A leucine just short of the end of the chain marks one edge of the site on this target, a bacterial GIY-YIG nuclease family protein. Beside it stretches a mostly helical surface of alanines and more leucines, fringed with charged residues. The binder is an 87-residue minibinder that meets this surface with its first and fourth helices.

Target sequence: MEGLYSVYMVRCSDGSLYTGYTVDVARRVASHNAGTGARYTRSRRPVSLAAEAAFPTRHEAMRAEALIKRLDRAEKLALTRLYGVDPDRFRAAVAALIA

Starting binder: MSPKETWREILRRMMGPEIDAFFALVDSLSDEGLRELARKLSEAAAEAFRRYEEEEDGELAERYREAHSHLSLMKLYIEVVLRERAQ

This is the structural model for those sequences.
């Protein structure tokens, strides 16, 4: 089944990572780069997609966002590297973390 | 497939079959032993990152960056194991 809600991470211009959730990752990333996304990213543009995973329910995407936000920088970077190698493994890793 | 088995598969694909020794070690430890191992993994990841930042040789720097990533994922695996034990 197709997921309707995505958790995502963007890499900001200063190298920091920002995590959110949305129903449309491409539109949300564009909003960040237009300066209408979030206070944190407004001053750290441009941002680029570092990772994303879709889930069937909003609750799952929200749990994924909350969990990822509590990870330290090393753990966040490691997950983005996993996404870069294989997005399906990234999704599986996140799904297992929130299970 | 359980969260633990999912993470084992992911780590095996990234790090090769040598990671099986780590899984055996994790299985042998108490919850407190796991928390101590997680602390040591965090310290090792921080050290790998410091060496990455200092390293001018591109190939060696990439090895430190990879170590930083692998150690961080191993620590996350421990959290999955602790969570399953608590259920």
């Amino acid at each position: 089944m197709e997921g309707l809600y995505s958790v995502y991470m963007v890499r900001c211009s200063d190298g920091s990572l920002y995590t959110g959730y949305t129903v449309d990752v491409a539109r949300r990333v564009a909003s960040h780069n237009a300066g209408t996304g979030a206070r944190y990213t407004r001053s750290r543009r441009p941002v680029s997609l570092a990772a994303e995973a879709a889930f069937p329910t909003r609750h799952e995407a929200m749990r994924a966002e909350a969990l990822i936000k509590r990870l330290d920088r090393a753990e966040k970077l490691a997950l983005t590297r996993l996404y870069g190698v294989d997005p399906d493994r990234f999704r599986a890793a996140v799904a297992a973390l929130i299970a | 497939m359980s969260p633990k088995e999912t993470w084992r598969e992911i780590l095996r694909r990234m790090m090769g079959p040598e990671i099986d020794a780590f899984f055996a070690l994790v299985d042998s430890l108490s919850d407190e032993g796991l928390r101590e191992l997680a602390r040591k993994l965090s310290e090792a990841a921080a050290e790998a990152f410091r060496r990455y930042e200092e390293e001018e040789d591109g190939e060696l720097a990439e090895r430190y960056r990879e170590a930083h990533s692998h150690l961080s994922l191993m620590k996350l695996y421990i959290e999955v194991v602790l969570r399953e034990r608590a259920q």

All structures and binding effects here are computed, not measured. Each candidate makes substitutions in the binder and is compared with the reference, the best design so far, which at first is the starting binder.

## Candidate 1

Q: Would Thr6Phe + Trp7Ser hurt how this binder sticks to the target?

A: Yes, it is predicted to hurt badly. In the binder's first helix, Thr6 rests on target Ala92 and Ala96, while Trp7 covers Ala93 and Leu97 and hydrogen-bonds to the Ala93 backbone. The candidate has no reliable bound structure. Losing the broad indole ring or crowding the alanines with phenylalanine could each be responsible.

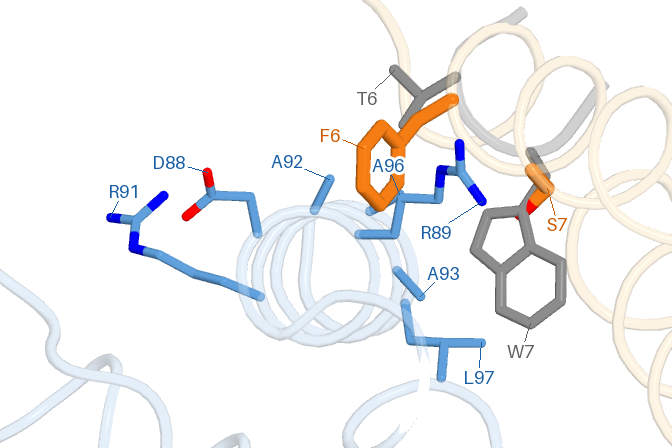
Thr6Phe + Trp7Ser is laid onto the reference pose by target Ala92, Ala93, Ala96 and Leu97, with old side chains gray, new ones orange and target residues blue. These views use one predicted model apiece and draw its polar contacts as dashes; the text goes by what most predictions agree on, which may be fewer bonds.

## Candidate 2

Q: If the reference acquires Arg83Asp, which way does binding move?

A: Sharply downward, the prediction says. Arg83, in the binder's fourth helix, hydrogen-bonds to the backbone of target Leu97, despite lying near the target's positive Arg63. Aspartate removes that repulsion, yet no dependable pose emerges. A short acid cannot donate the same hydrogen bond, which may matter more.

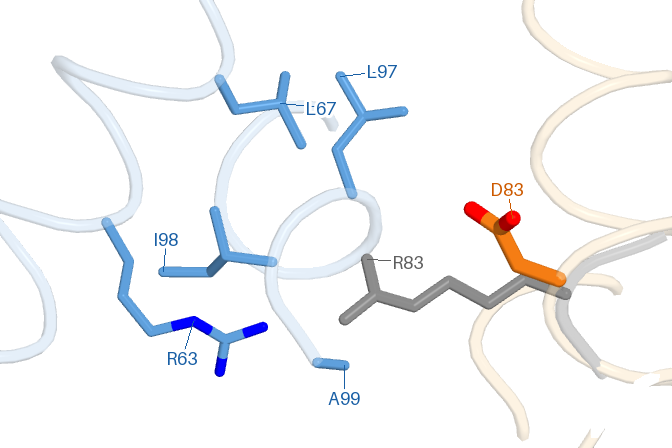
Arg83Asp is overlaid on the reference pose near target Arg63 and Leu97.

## Candidate 3

Q: True or false: compared with the reference, Arg65His changes binding very little?

A: False; predicted binding deteriorates. Arg65, in the binder's fourth helix, sits close to target Arg81, so a mostly neutral histidine should ease the repulsion. However, the candidate cannot be placed with confidence, and the contacts do not explain the decline.

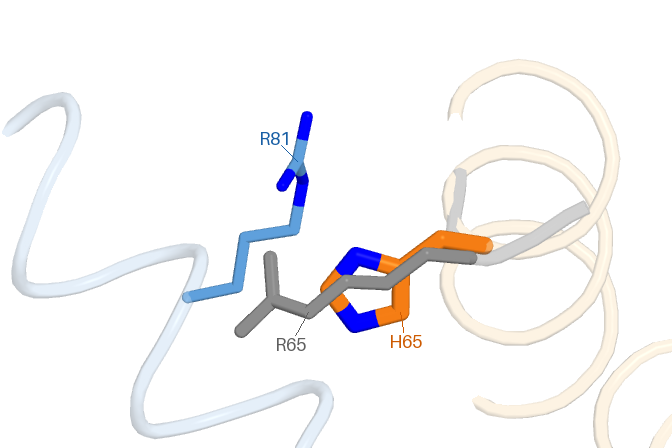
Arg65His is shown beside target Arg81.

## Candidate 4

Q: Should I expect Pro3Glu + Glu79Tyr to boost binding?

A: No, expect a steep decline. Binder Pro3 touches target Ala96 from the start of the first helix, while Glu79 in the fourth has no steady partner. With both replaced, the docking becomes uncertain. Putting a charge at a small nonpolar contact is a plausible cause, but the tyrosine may contribute.

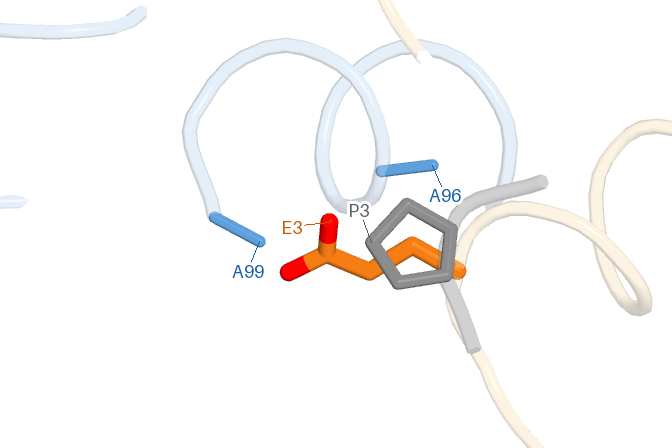
Pro3Glu is shown with target Ala96 and Ala99.

## Candidate 5

Q: Is the effect of Leu76Gln on affinity enhancing, neutral or detrimental?

A: Strongly detrimental, as modelled. Leu76, in the binder's fourth helix, nestles among target Leu71, Glu75 and Leu79. Glutamine yields no trustworthy complex, probably because its polar amide is costly to bury against two leucines.

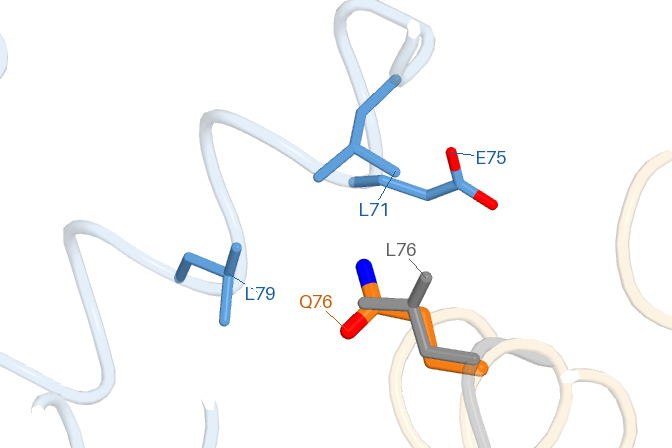
Leu76Gln is laid onto the reference pose among target Leu71, Glu75 and Leu79.

## Candidate 6

Q: Would Thr6Ser weaken the binder's hold?

A: Yes, a large loss is predicted. Serine keeps the hydroxyl of binder Thr6 and drops only a methyl group, yet the binding mode becomes unclear. That methyl may fill the space against target Ala92 and Ala96, whose side chains are too short to close a gap.

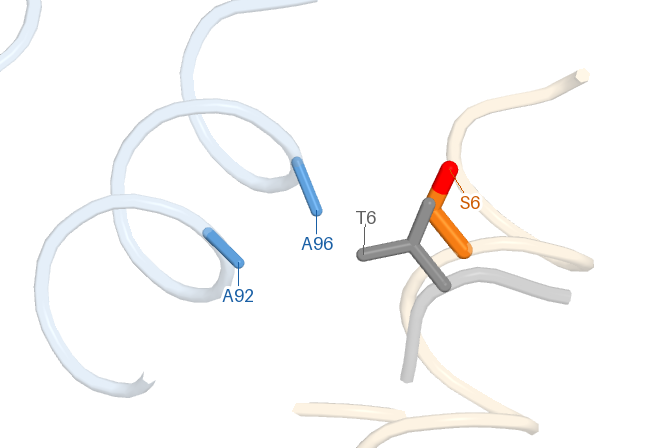
Thr6Ser is shown opposite target Ala92 and Ala96.

## Candidate 7

Q: Suppose the reference takes on Pro3Met: where does binding go?

A: Far downward, by prediction. The compact ring of binder Pro3 lies on target Ala96, whereas methionine gives no settled pose. Nonpolar character alone seems insufficient, and proline's shape or rigidity at the start of the helix may be what counts.

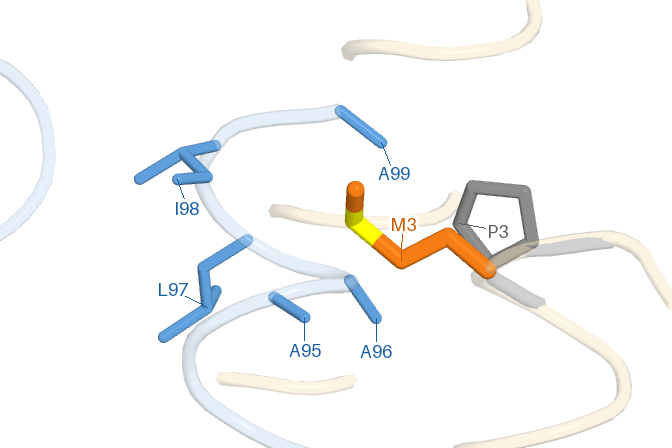
Pro3Met is overlaid on the reference pose beside target Ala95 through Ala99.

## Candidate 8

Q: True or false: Trp7Val leaves binding much as it is?

A: False; computed binding falls a long way. Valine is hydrophobic, but it lacks both the reach of binder Trp7 across target Ala93 and Leu97 and the ring NH that bonds to the backbone. No convincing complex results. Tryptophan's size, its hydrogen bond or both appear important.

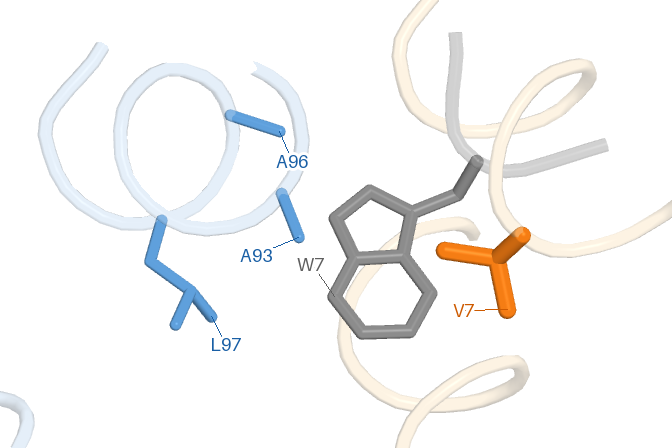
Trp7Val is shown with target Ala93, Ala96 and Leu97.

## Candidate 9

Q: Should I expect a boost from Pro3Tyr + Met14Tyr?

A: No, expect a large drop. In the reference's first helix, Pro3 meets target Ala96 and Met14 meets target Leu82. With two tyrosines, the binder's placement is unreliable. The rings may be too bulky, but Pro3 is already sensitive to replacement, so Met14Tyr cannot be judged separately.

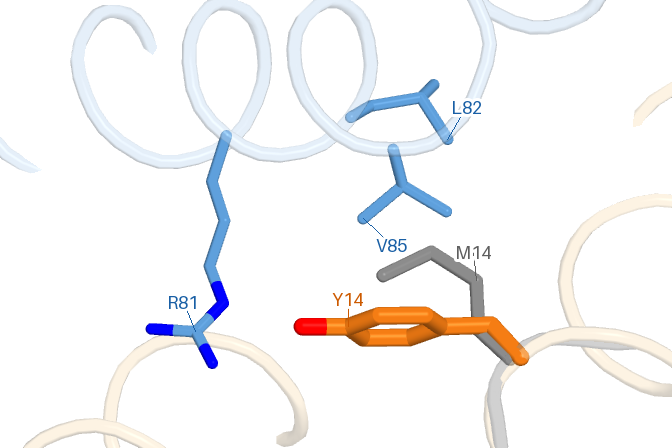
Met14Tyr is laid onto the reference pose near target Arg81, Leu82 and Val85.

## Candidate 10

Q: How would you classify Ser72Phe + Arg83Trp: enhancing, neutral or detrimental?

A: Detrimental to predicted affinity, by a wide margin. Binder Ser72 fits against target Ala74, and binder Arg83 bonds to the target backbone at Leu97. The aromatic pair leaves the pose unresolved. Crowding at the first position or loss of the bond at the second could explain it.

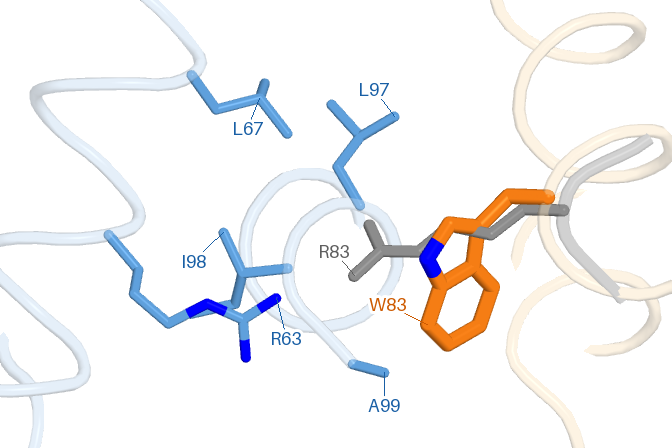
Arg83Trp is overlaid on the reference pose by target Arg63, Leu67 and Leu97.

## Candidate 11

Q: Would Ser42Lys hurt how the binder sticks?

A: No, it is actually predicted to help. Ser42, in the binder's third helix, has no lasting target contact, while the longer lysine just grazes Asp72 in a target loop. Opposite charges may attract here, though so faint a contact is only a tentative explanation. This candidate becomes the reference.

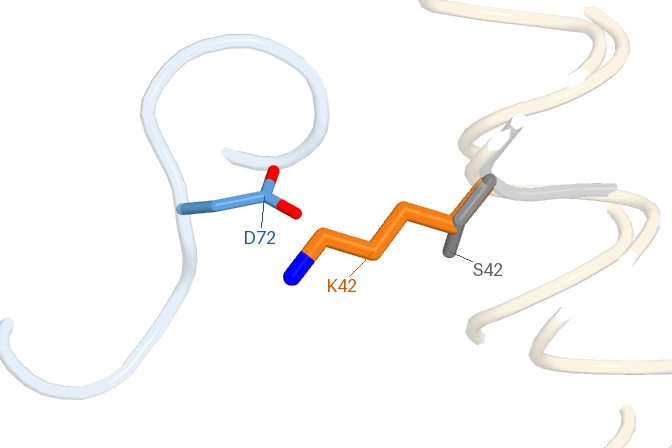
Ser42Lys is shown with target Asp72.

## Candidate 12

Q: If this reference acquires Leu73Phe, which way does binding move?

A: Steeply downward, in the prediction. Leu73, in the binder's fourth helix, sits on target Ala78, and phenylalanine also reaches Leu79 and Leu82. Other contacts appear, including binder Phe49 with target Leu77 and a hydrogen bond from binder His68 to target Arg81. But binder Ile10 and Met14 lose Leu82, and binder Ser72 loses Ala74. The ring seems to win its contacts by disturbing its neighbours' fit.

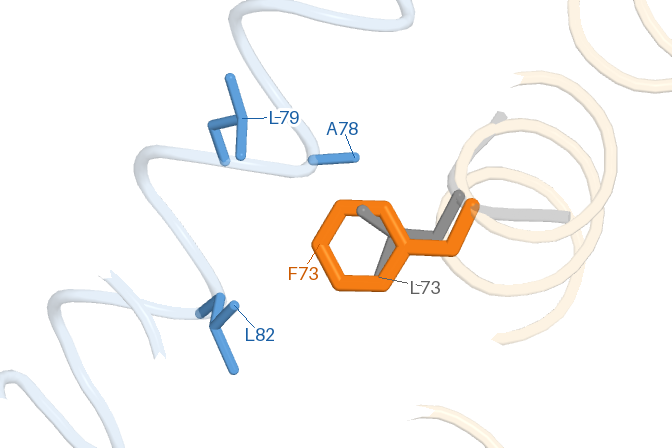
Leu73Phe is shown against target Ala78, Leu79 and Leu82.

## Candidate 13

Q: True or false: Leu76Phe makes little difference to binding?

A: False; modelled binding deteriorates greatly. In this reference Leu76 touches target Glu75 and Leu79, and phenylalanine adds Leu71. Binder Phe49 and His68 gain contacts too, but Thr6 parts from target Ala96 and Ser72 from target Ala74. The larger ring may shift the binder into a poorer seat.

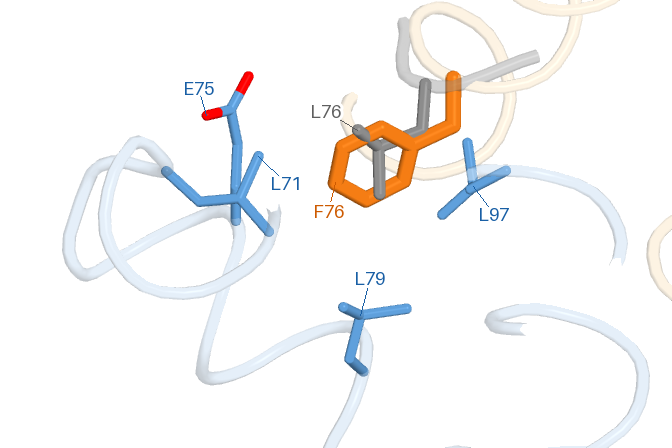
Leu76Phe is shown among target Leu71, Glu75, Leu79 and Leu97.

## Candidate 14

Q: Should I expect Lys75Ile to strengthen binding?

A: No, expect it to be much weaker. Lys75, in the binder's fourth helix, forms a salt bridge with target Glu75. Isoleucine has no charge to offer and produces no credible docking, suggesting that the bridge helps position the helix.

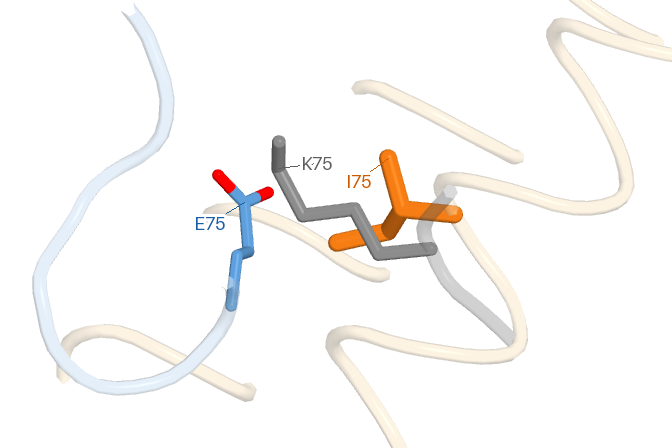
Lys75Ile is shown facing target Glu75.

## Candidate 15

Q: Is Ile10Gly enhancing, neutral or detrimental for affinity?

A: It is predicted to be severely detrimental. Ile10, in the binder's first helix, spans target Leu82, Arg89, Ala92 and Ala93. With glycine, the bound arrangement is in doubt. Removing the side chain probably leaves a hollow and may also loosen the helix.

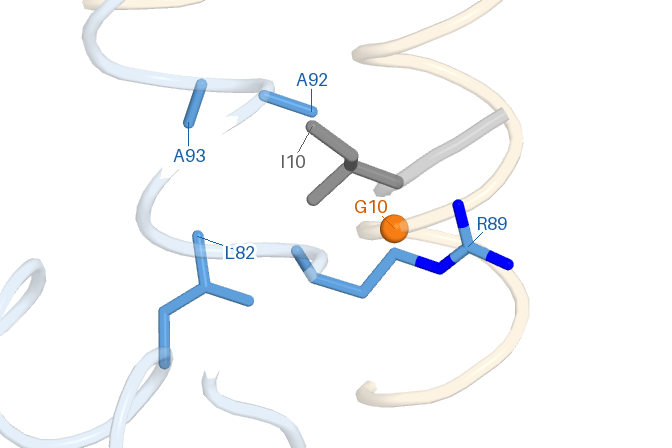
Ile10Gly is shown with target Leu82, Arg89, Ala92 and Ala93.

## Candidate 16

Q: Would Arg13Gln hurt the binder's grip?

A: No, the prediction shows no real effect. Arg13, in the binder's first helix, lies against target Arg89, positive beside positive. Glutamine keeps the packing and replaces the repulsion with a hydrogen bond. That looks favorable but apparently amounts to little, and the reference keeps Arg13.

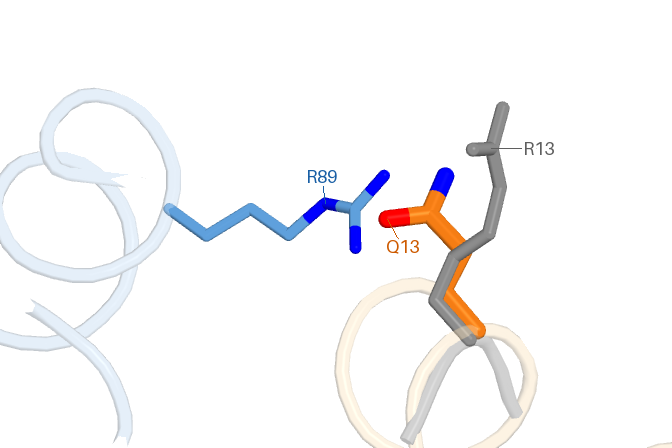
Arg13Gln is shown beside target Arg89.

## Candidate 17

Q: Suppose the reference takes on Arg13Glu + Arg65Met: where does binding go?

A: Strongly upward, as computed. Both binder arginines face target arginines in the reference. Glu13 instead forms a salt bridge with target Arg89, and Met65 lies along target Leu77 and Arg81. Since neither Arg13Gln nor Arg65His helps, the new interactions may matter more than simply removing a positive charge, although neither new substitution is tested alone. Both are carried into the new reference.

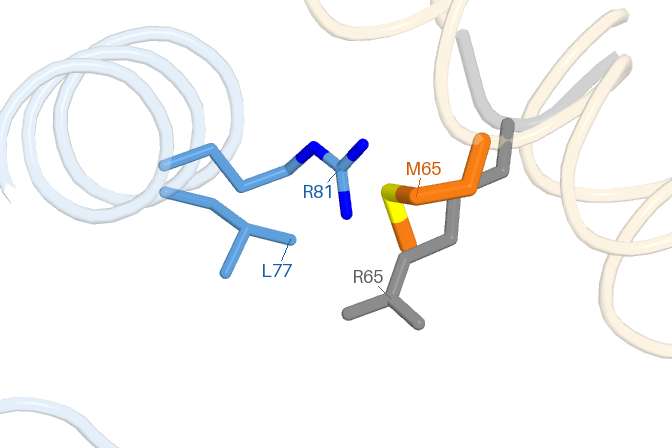
Arg65Met is shown with target Leu77 and Arg81.

## Candidate 18

Q: True or false: compared with this reference, Leu76Tyr barely changes binding?

A: False; predicted binding is far poorer. Binder Leu76 fits against target Glu75 and Leu79, whereas tyrosine gives no well-defined complex. Taken with glutamine and phenylalanine, this suggests a spot that suits a nonpolar side chain of leucine's size and shape.

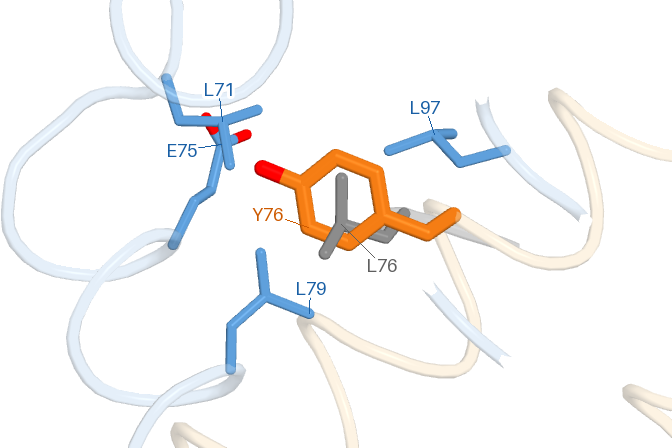
Leu76Tyr is shown among target Leu71, Glu75, Leu79 and Leu97.

## Candidate 19

Q: Should I expect Glu79Arg to boost binding?

A: Yes, a boost is predicted. Binder Glu79 has no steady target partner, and arginine lands near target Arg70, a like charge that cannot explain the gain. Elsewhere, binder Lys75 adds a salt bridge to target Asp72, and binder Leu76 regains target Leu71. The benefit may therefore be indirect, through a closer fit to this loop. The substitution is kept.

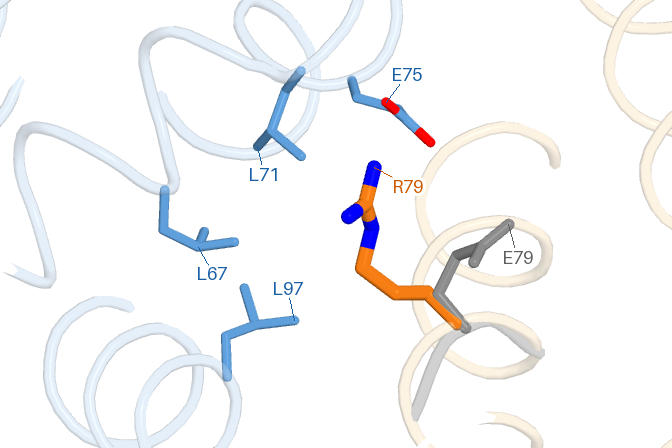
Glu79Arg is shown with target Leu67, Leu71, Glu75 and Leu97.

## The resulting design

Candidate 19 is the best overall. It carries Arg13Glu + Ser42Lys + Arg65Met + Glu79Arg, has a confidently modelled interface and is predicted to bind far better than the start.

Final binder: MSPKETWREILREMMGPEIDAFFALVDSLSDEGLRELARKLKEAAAEAFRRYEEEEDGELAERYMEAHSHLSLMKLYIRVVLRERAQ

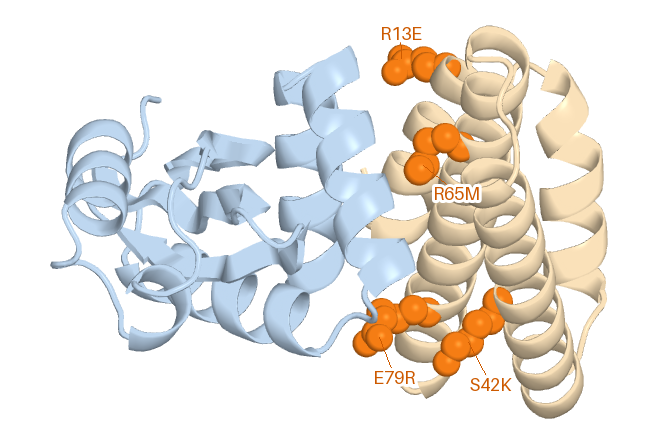
The whole final complex shows the target in pale blue and the binder in pale orange, with side chains that differ from the start as orange spheres.

## What this target wants

In the binder's first helix, the predictions favor a close fit to the target's alanines and leucines: compact Pro3 and Thr6 against Ala96, tryptophan at position 7 over Ala93 and Leu97, and a substantial nonpolar side chain such as Ile10 by Leu82, with Met14 alongside. In the fourth helix, they favor leucines at positions 73 and 76, a lysine at 75 for target Asp72 and Glu75, and an arginine at 83 to bond with the target backbone from Leu97 to Ala99.

Around this core, they favor the combination of an acid at binder position 13, facing target Arg89, and methionine at 65, against target Leu77 and Arg81. In the final model, Arg81 also forms a salt bridge with binder Glu62 and a hydrogen bond with binder Ser69. Positive side chains at binder positions 42 and 79 are preferred too, for less certain reasons.

The predictions argue against trimming binder positions 6, 7 and 10, replacing Pro3, Lys75 or Arg83, putting a polar group at 76, and placing aromatic rings at 73 or 76, even where a ring adds contacts.